# Nanobody Replacements at the Surface of a Crp/Fnr Regulator

The target is a bacterial Crp/Fnr family transcriptional regulator.

Target sequence: MSFKKGQIIFKEGGHPLGIYCVNEGKVKVSHSGQDGKDQIIHLAKNGDVLGYRALLSSEKYNATAVAIDDTKVCFVPKDAFFQVLKTSHGLSLEIIKLLATELRRAVDTITDLAQKPVRERTAEALLFLKETYGFEEDGATIDVVLSREDIANLVGTATETAIRLLSEFKNDKIVEFVGKKIKIIDMAKLVKTANILY

Starting nanobody, numbered sequentially along the chain: QVQLVESGGGLVQAGGSLRLSCAASGSTSRFFAMGWYRQAPGKQRELVAAILRSGVTNYGDFVKGRFTISRGNAKNTVYLQMNSLSVEDTAVYYCAAIRTADYFNRHLYWGQGTQVTVSS

In silico complex, binder last:
């Protein structure tokens, strides 16, 4: 299955029909709050599996997965997935491990949102975007296109706050803008601003 | 199962030097970040030094160039070279690490700590 940039792979409120494995591409997974403000809860890359939580709990999707660039996925229908799950103790253990990891991720995110200042979280988000998707061939431009709204939704802040902070990072010579992409020009300053290992 | 093991602590005279080591196990790949914290009795734990997988370092402000974090030849081993030690550096020093470069999984692993005591 192929999805163009901006296409929905699965939508909040939809019925799960199976799981998706990302073969090639980039996917954002987000949950909408009451006011329609999104929170990005996962950024997927090659090899990641999506859509299994709602399938396993027999609930509708509570998140929307959108292709960030052209993406190819493998789809495993729910009956085939559950048949393999029933016959493979090893797969069941791997799913349990995956779910435990997801719970740890959620706890860590709650802690950061409650305790870490938004300026630090914004620098941290840029650093981890580079870790997730790497650099372009210039060795400095993060290899992903995200809107300022997407960055705000990743960080958990207002769009205007994200715009202001990114402009501050540019003025401080930490980043440059290459169209919609972000180039890291001072990695040491970015790491210090992110307050990694705090 | 991540395990961090510190060594190299001990008693040293003021103005002296110590070198701490930390070896991390439980991962086949290089940890995203490794570093050192310290905690003196009755005080909050504070960052001493961090080194990212990329080689980028960060130091606590109190370090003032006296300490240097570096990687060993072993995949997940780091060192803290501590010079010009003073009584205020007396603390338990903890190795700490973040295994993965996942924005949504930044779990901080801790060692058991090694005592550093600086006598006047």
């Amino acid at each position: 299955m192929s999805f163009k940039k901006g296409q929905i792979i699965f939508k909040e409120g939809g019925h799960p029909l199976g799981i998706y494995c990302v073969n090639e591409g980039k996917v954002k997974v987000s949950h909408s709050g009451q006011d329609g403000k999104d929170q990005i809860i996962h950024l997927a890359k090659n090899g990641d599996v999506l859509g299994y939580r709602a399938l396993l709990s027999s609930e509708k999707y509570n998140a929307t997965a959108v292709a960030i660039d052209d993406t190819k996925v493998c789809f495993v229908p729910k009956d085939a997935f559950f048949q393999v799950l029933k016959t493979s103790h090893g797969l069941s253990l791997e799913i349990i491990k995956l779910l435990a990891t997801e719970l740890r991720r959620a706890v860590d995110t709650i802690t950061d949102l409650a305790q870490k200042p938004v300026r630090e979280r914004t620098a941290e988000a840029l650093l981890f975007l580079k870790e997730t998707y790497g650099f372009e061939e210039d060795g400095a431009t993060i290899d992903v296109v995200l809107s300022r709204e997407d960055i705000a939704n990743l960080v958990g802040t207002a769009t205007e706050t994200a715009i202001r902070l990114l402009s501050e990072f540019k003025n401080d010579k930490i980043v440059e803008f290459v169209g919609k992409k972000i180039k890291i020009i001072d990695m040491a300053k970015l790491v210090k601003t992110a307050n990694i290992l705090y | 199962q991540v395990q961090l093991v510190e060594s190299g602590g001990g008693l040293v005279q003021a103005g002296g030097s110590l070198r701490l080591s930390c070896a991390a196990s439980g991962s086949t790949s290089r940890f995203f970040a490794m570093g050192w914290y310290r905690q003196a009795p009755g005080k909050q734990r504070e960052l001493v030094a961090a080194i990212l997988r990329s080689g980028v370092t960060n130091y606590g402000d109190f370090v003032k160039g006296r300490f240097t974090i570096s990687r060993g030849n072993a995949k997940n081993t780091v060192y803290l070279q501590m010079n010009s030690l003073s009584v205020e550096d007396t603390a338990v020093y903890y190795c700490a690490a973040i295994r993965t470069a996942d924005y949504f999984n930044r779990h901080l692993y801790w060692g058991q700590g090694t005592q550093v005591t600086v006598s006047s």

All structures and outcomes here are computed predictions, not measurements.

## Round 1

Replacing the binder's Phe104 with Pro and Asn105 with Val, both in CDR3, is predicted to boost binding. The pose shifts: Phe104 lies against target residues Ile40 through Leu43 and Leu154, whereas proline meets the helical Asp108, Thr109 and Asp112. Position 105 leaves target Arg105 for Ile196 and Glu124, hydrogen-bonding to the latter through its backbone. Neither replacement can be credited alone. This design becomes the reference, the running best against which new replacements are judged.

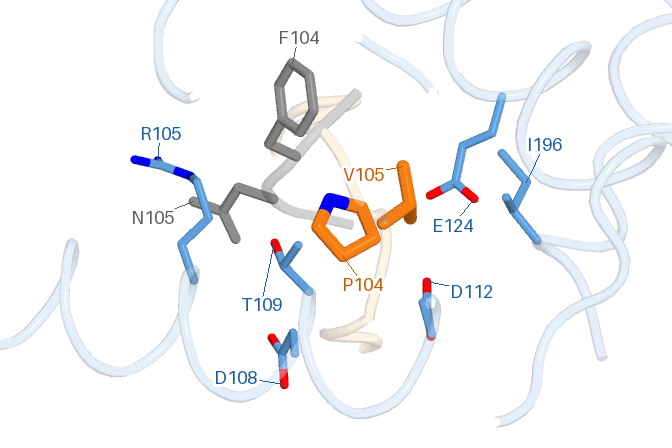
Phe104 to Pro and Asn105 to Val (old side chains gray, new orange), with the old binder overlaid on the new pose near target Asp108, Asp112 and Glu124 (blue). These views use one predicted model apiece and draw its polar contacts as dashes; the text counts only contacts that most of the models share.

## Round 2

Phe32 to Arg in CDR1, Ser54 to Asn in CDR2 and Val105 to Lys together score far below the reference. Binder Phe32 and Val105 both touch target Ile196, while Ser54 only grazes target Met187. Charging two hydrophobic contacts may be costly, but no reliable pose emerges to confirm this.

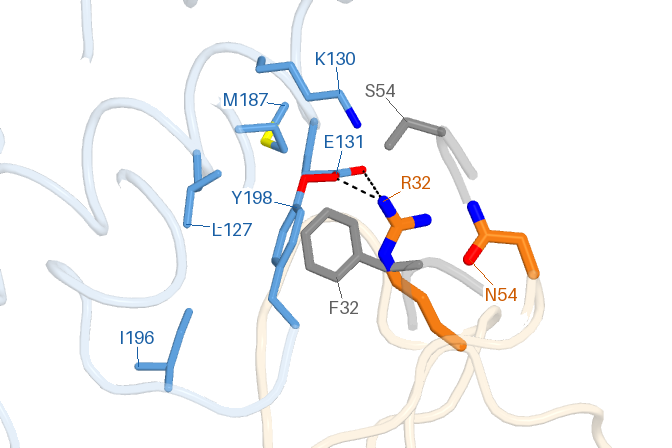
Phe32 to Arg and Ser54 to Asn, near target Glu131, Met187 and Ile196.

## Round 3

Combining Ser54 to Asn, Tyr103 to His and Val105 to Ile is expected to reduce affinity sharply. In the reference, Tyr103 rests against target Glu124, Ala125, Phe128 and Leu154 and hydrogen-bonds to the Arg121 backbone. The smaller histidine may fill this site poorly, though the variant cannot be placed with confidence and any of its replacements could be responsible.

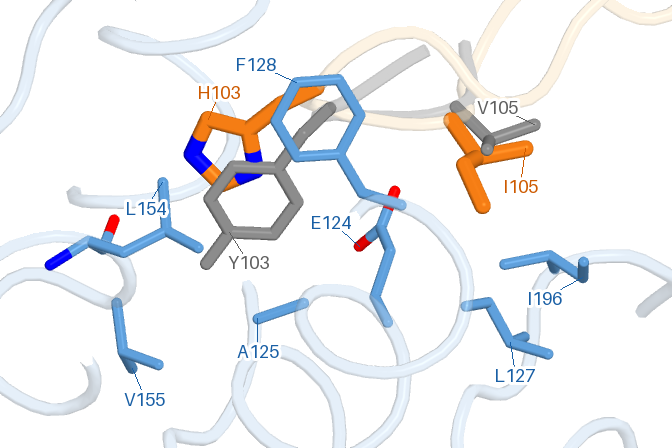
Tyr103 to His and Val105 to Ile, near target Glu124, Phe128 and Leu154.

## Round 4

Asn58 to Ile, in CDR2, is expected to enhance affinity and enters the reference. Asparagine only skims target Ala188, Val191, Lys192 and Leu197, whereas isoleucine settles against them. A branched hydrocarbon probably suits this largely nonpolar patch better than an amide does.

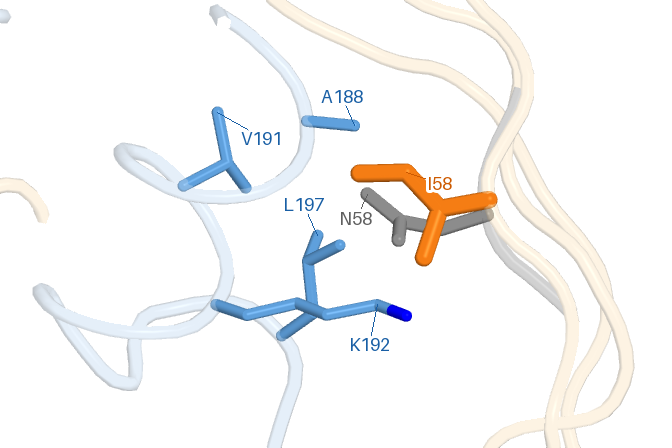
Asn58 to Ile, beside target Ala188, Val191, Lys192 and Leu197.

## Round 5

Phe32 to Glu with Asp102 to Pro is predicted to diminish binding greatly. The reference's Phe32 contacts target Leu127, Glu131, Val191 and Ile196, an unpromising setting for a carboxylate. Proline also removes the charge that pairs with target Arg105 and constrains CDR3. Without a dependable pose, both explanations remain tentative.

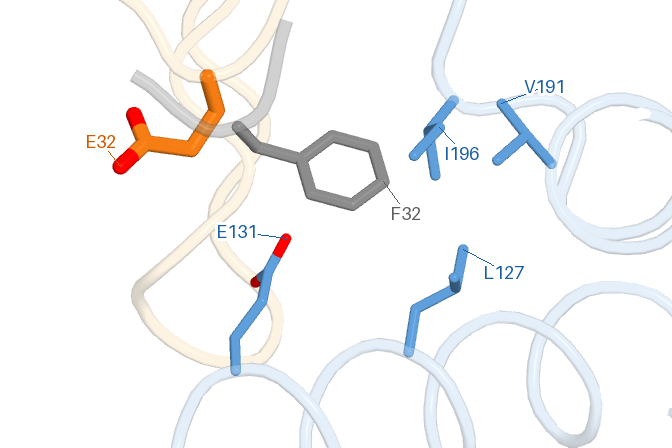
Phe32 to Glu, among target Leu127, Glu131, Val191 and Ile196.

## Round 6

With Ser54 to Gly and Tyr103 to Trp, the design scores far above the reference and succeeds it. Tryptophan keeps tyrosine's contacts with target Glu124 and Phe128, exchanging Ala125 and Leu154 for Leu127 and Glu131. Binder position 54 has no lasting contact before or after, so the broader ring is the likelier cause, although glycine could contribute through loop shape.

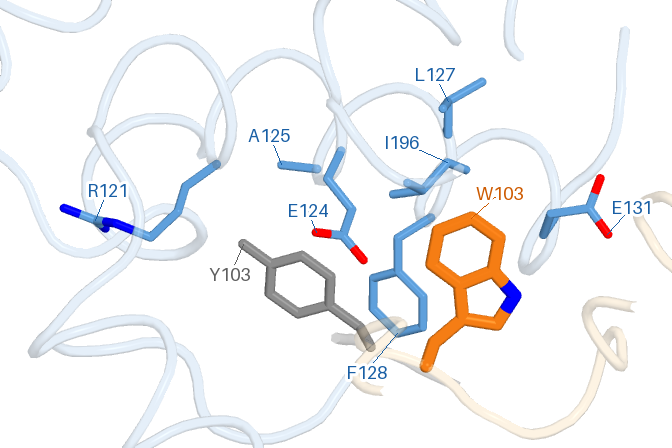
Tyr103 to Trp, near target Glu124, Leu127, Phe128 and Glu131.

## Round 7

Ile98 to Leu, Thr100 to Ile and Arg106 to Lys are jointly expected to help, and all are carried forward. In a shifted pose, Leu98 engages target Ile196 and Ile100 meets target Phe128 and Glu131, where their predecessors make only glancing contact. Binder position 106 switches its salt bridge from target Asp112 to Glu124, despite lying near the like-charged Lys116. Binder Trp103 also gains a hydrogen bond to the backbone of target Leu154. Closer nonpolar packing may underlie the gain, but the contributions cannot be separated.

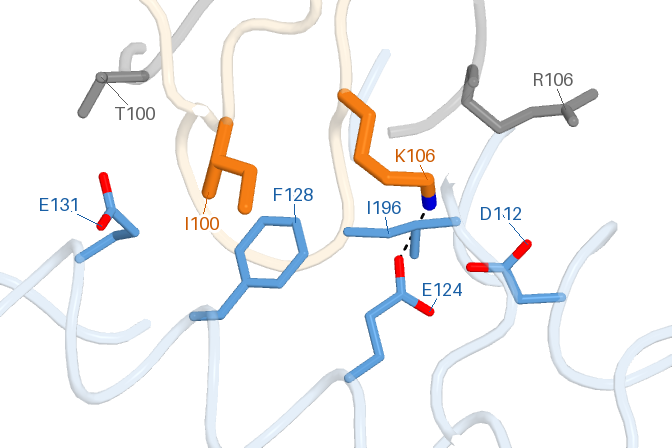
Arg106 to Lys and Thr100 to Ile, with the old binder overlaid on the new pose near target Asp112, Glu124 and Phe128.

## Round 8

Leu98 to Met scores about level with the reference, which keeps leucine. Both side chains contact target Ile196, suggesting that either hydrophobic shape serves.

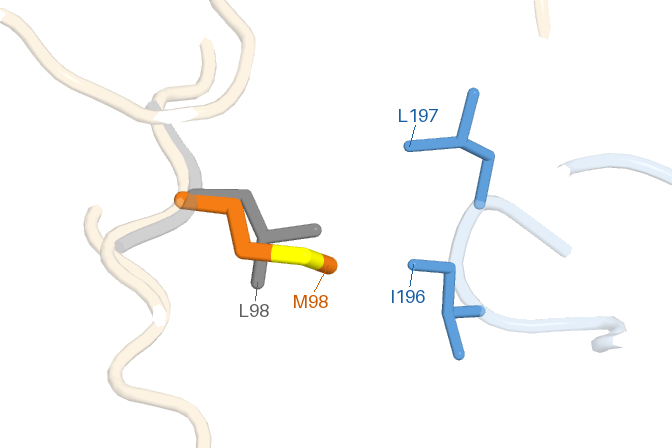
Leu98 to Met, beside target Ile196 and Leu197.

## Round 9

Phe32 to Ala, Pro104 to Phe and Val105 to Trp are together expected to hurt severely. Alanine gives up the ring's contacts with target Leu127, Val191 and Ile196. Position 104 moves from the target helix around Asp108 to Ala125 and Phe128, and position 105 loses target Asp108. Binder Trp103 meanwhile loses target Glu124, Ala125 and its bond to Leu154, so its bulkier neighbors may be displacing it.

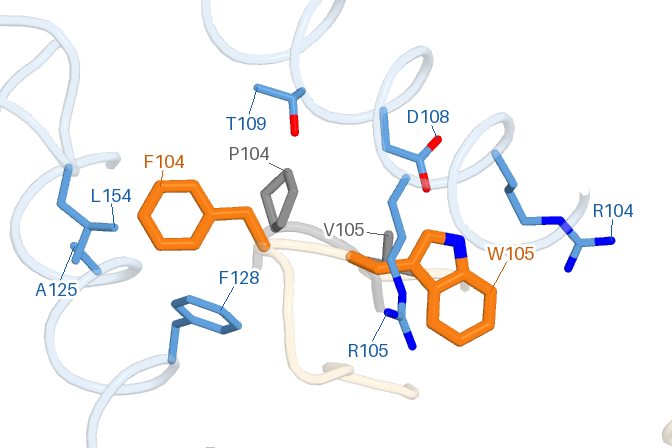
Pro104 to Phe and Val105 to Trp, near target Arg105, Asp108 and Phe128.

## Round 10

On its own, Trp103 to Ile is predicted to diminish binding. Isoleucine still reaches target Ala125, Phe128 and Leu154, and its backbone bonds to target Arg105, but the Glu124 contact and the hydrogen bond to Leu154 disappear. An aliphatic group seems to substitute only partly for the indole.

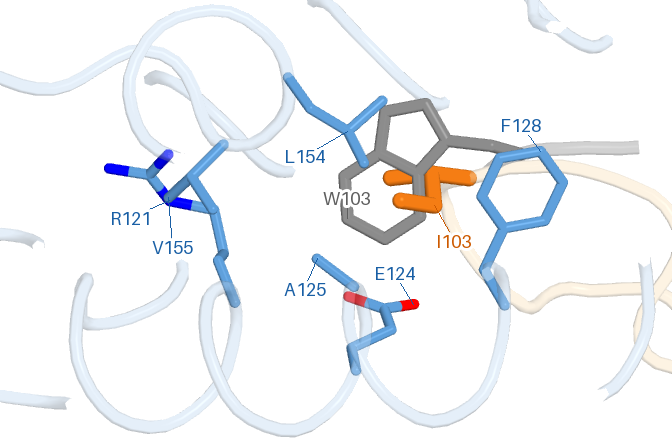
Trp103 to Ile, near target Glu124, Ala125, Phe128 and Leu154.

## Round 11

For Trp103 to Ser, the expected reduction in affinity is large. Serine merely brushes target Arg105, Thr109 and Phe128, and neighboring binder Pro104 loses its hold on target Arg105, Asp108 and Thr109. The milder loss with isoleucine suggests that nonpolar bulk matters here.

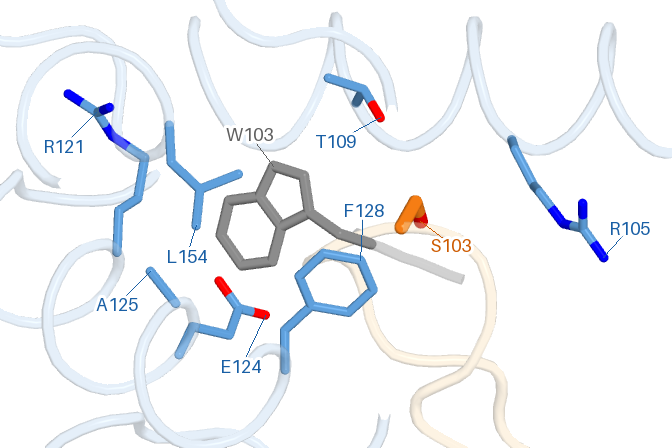
Trp103 to Ser, near target Arg105, Thr109 and Phe128.

## Round 12

Pairing Trp103 to His with Pro104 to Lys yields a design that scores far below the reference. Histidine leaves the tryptophan site to hydrogen-bond with target His42 and the Leu43 backbone, while lysine takes over the contacts with target Phe128 and Leu154. The new polar bonds apparently cannot repay the lost ring packing.

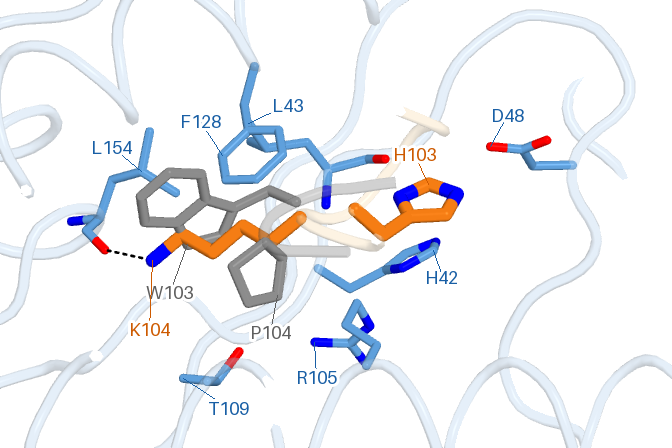
Trp103 to His and Pro104 to Lys, near target His42, Phe128 and Leu154.

## Round 13

In CDR2, Leu52 to Pro and Arg53 to Glu are predicted to diminish binding substantially. Proline retains little of leucine's contact with target Val191. The charge reversal trades a salt bridge with target Glu131 for one with Lys130, leaving a like charge nearby either way. That exchange does not clearly explain the loss; weaker packing or backbone strain from proline may.

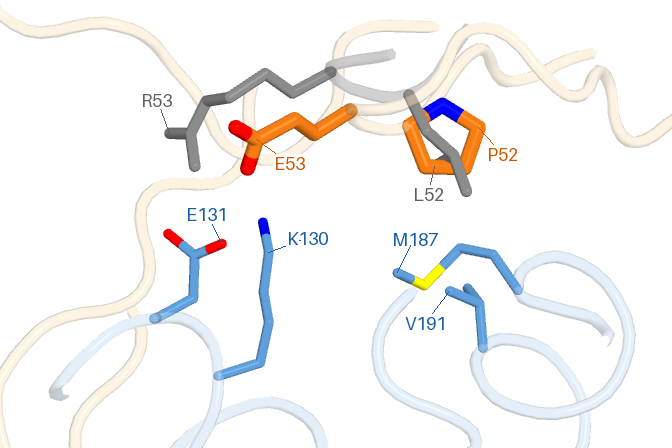
Arg53 to Glu and Leu52 to Pro, near target Lys130, Glu131 and Val191.

## Round 14

Leu98 to Pro with Trp103 to Tyr is expected to hurt considerably. Proline loses target Ile196, and tyrosine keeps target Glu124 and Phe128 but not Ala125 or Leu154. Both replacements thin the hydrophobic interface, and either could account for the decline.

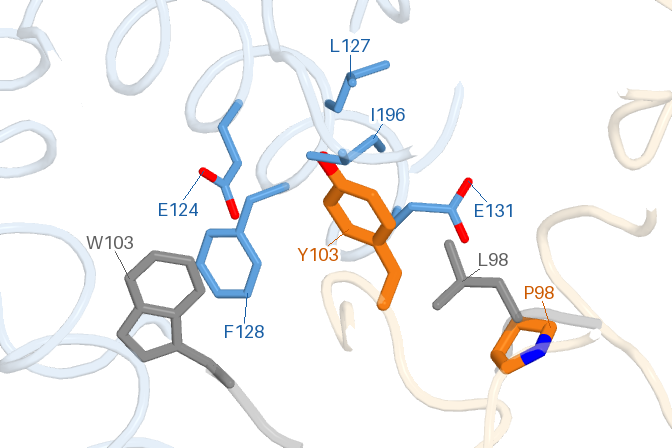
Trp103 to Tyr and Leu98 to Pro, with the old binder overlaid on the new pose near target Glu124, Phe128 and Ile196.

## Round 15

Lys106 to Arg leaves predicted binding essentially unchanged, and lysine stays. Arginine preserves the contacts with target Glu124, Phe128 and Ile196 and adds a salt bridge to Asp112. The added bridge brings no evident benefit, perhaps because stripping water from the charges offsets their attraction.

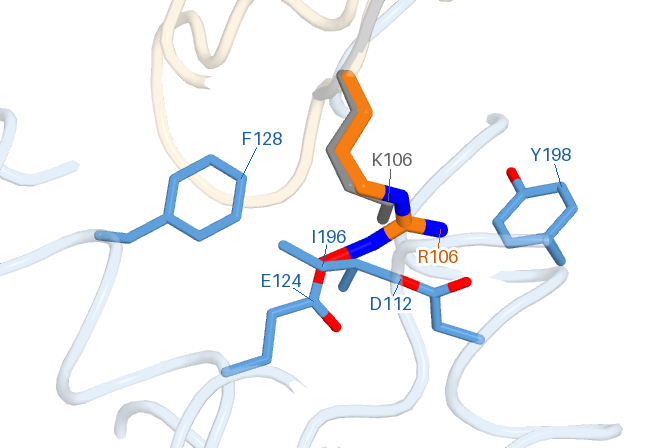
Lys106 to Arg, near target Asp112, Glu124 and Phe128.

## What the predictions favor

The best design comes from round 7 and scores far above the start, with a confidently predicted interface. Its new residues are Gly54, Ile58, Leu98, Ile100, Trp103, Pro104, Val105 and Lys106.

Final sequence: QVQLVESGGGLVQAGGSLRLSCAASGSTSRFFAMGWYRQAPGKQRELVAAILRGGVTIYGDFVKGRFTISRGNAKNTVYLQMNSLSVEDTAVYYCAALRIADWPVKHLYWGQGTQVTVSS

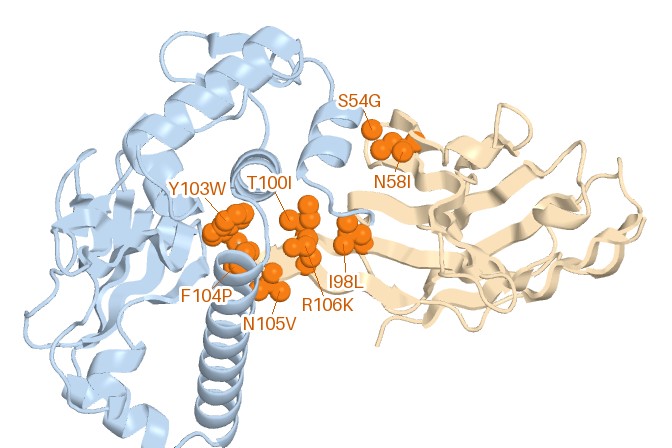
The whole final complex, with the target pale blue, the binder pale orange and side chains that differ from the start as orange spheres.

The predictions favor a large aromatic at binder position 103, preferably tryptophan, which covers target Glu124, Ala125 and Phe128 and bonds to the Leu154 backbone. Beside it, compact Pro104 and Val105 suit the target helix around Arg105 and Asp108, while either lysine or arginine at binder position 106 pairs with target Glu124.

Hydrophobic side chains carry much of the remaining modelled interface: Phe32 against target Leu127, Val191 and Ile196; Leu52 and Ile58 around target Val191; leucine or methionine at 98 against target Ile196; and Ile100 against target Phe128. Among these, only Ile58 shows a gain in isolation.

The predictions disfavor shrinking binder position 103, especially to a small polar residue. On the less direct evidence of combined replacements, they also argue against a charged or tiny residue at 32, bulky aromatics or lysine at 104 and 105, and proline at 52, 98 or 102.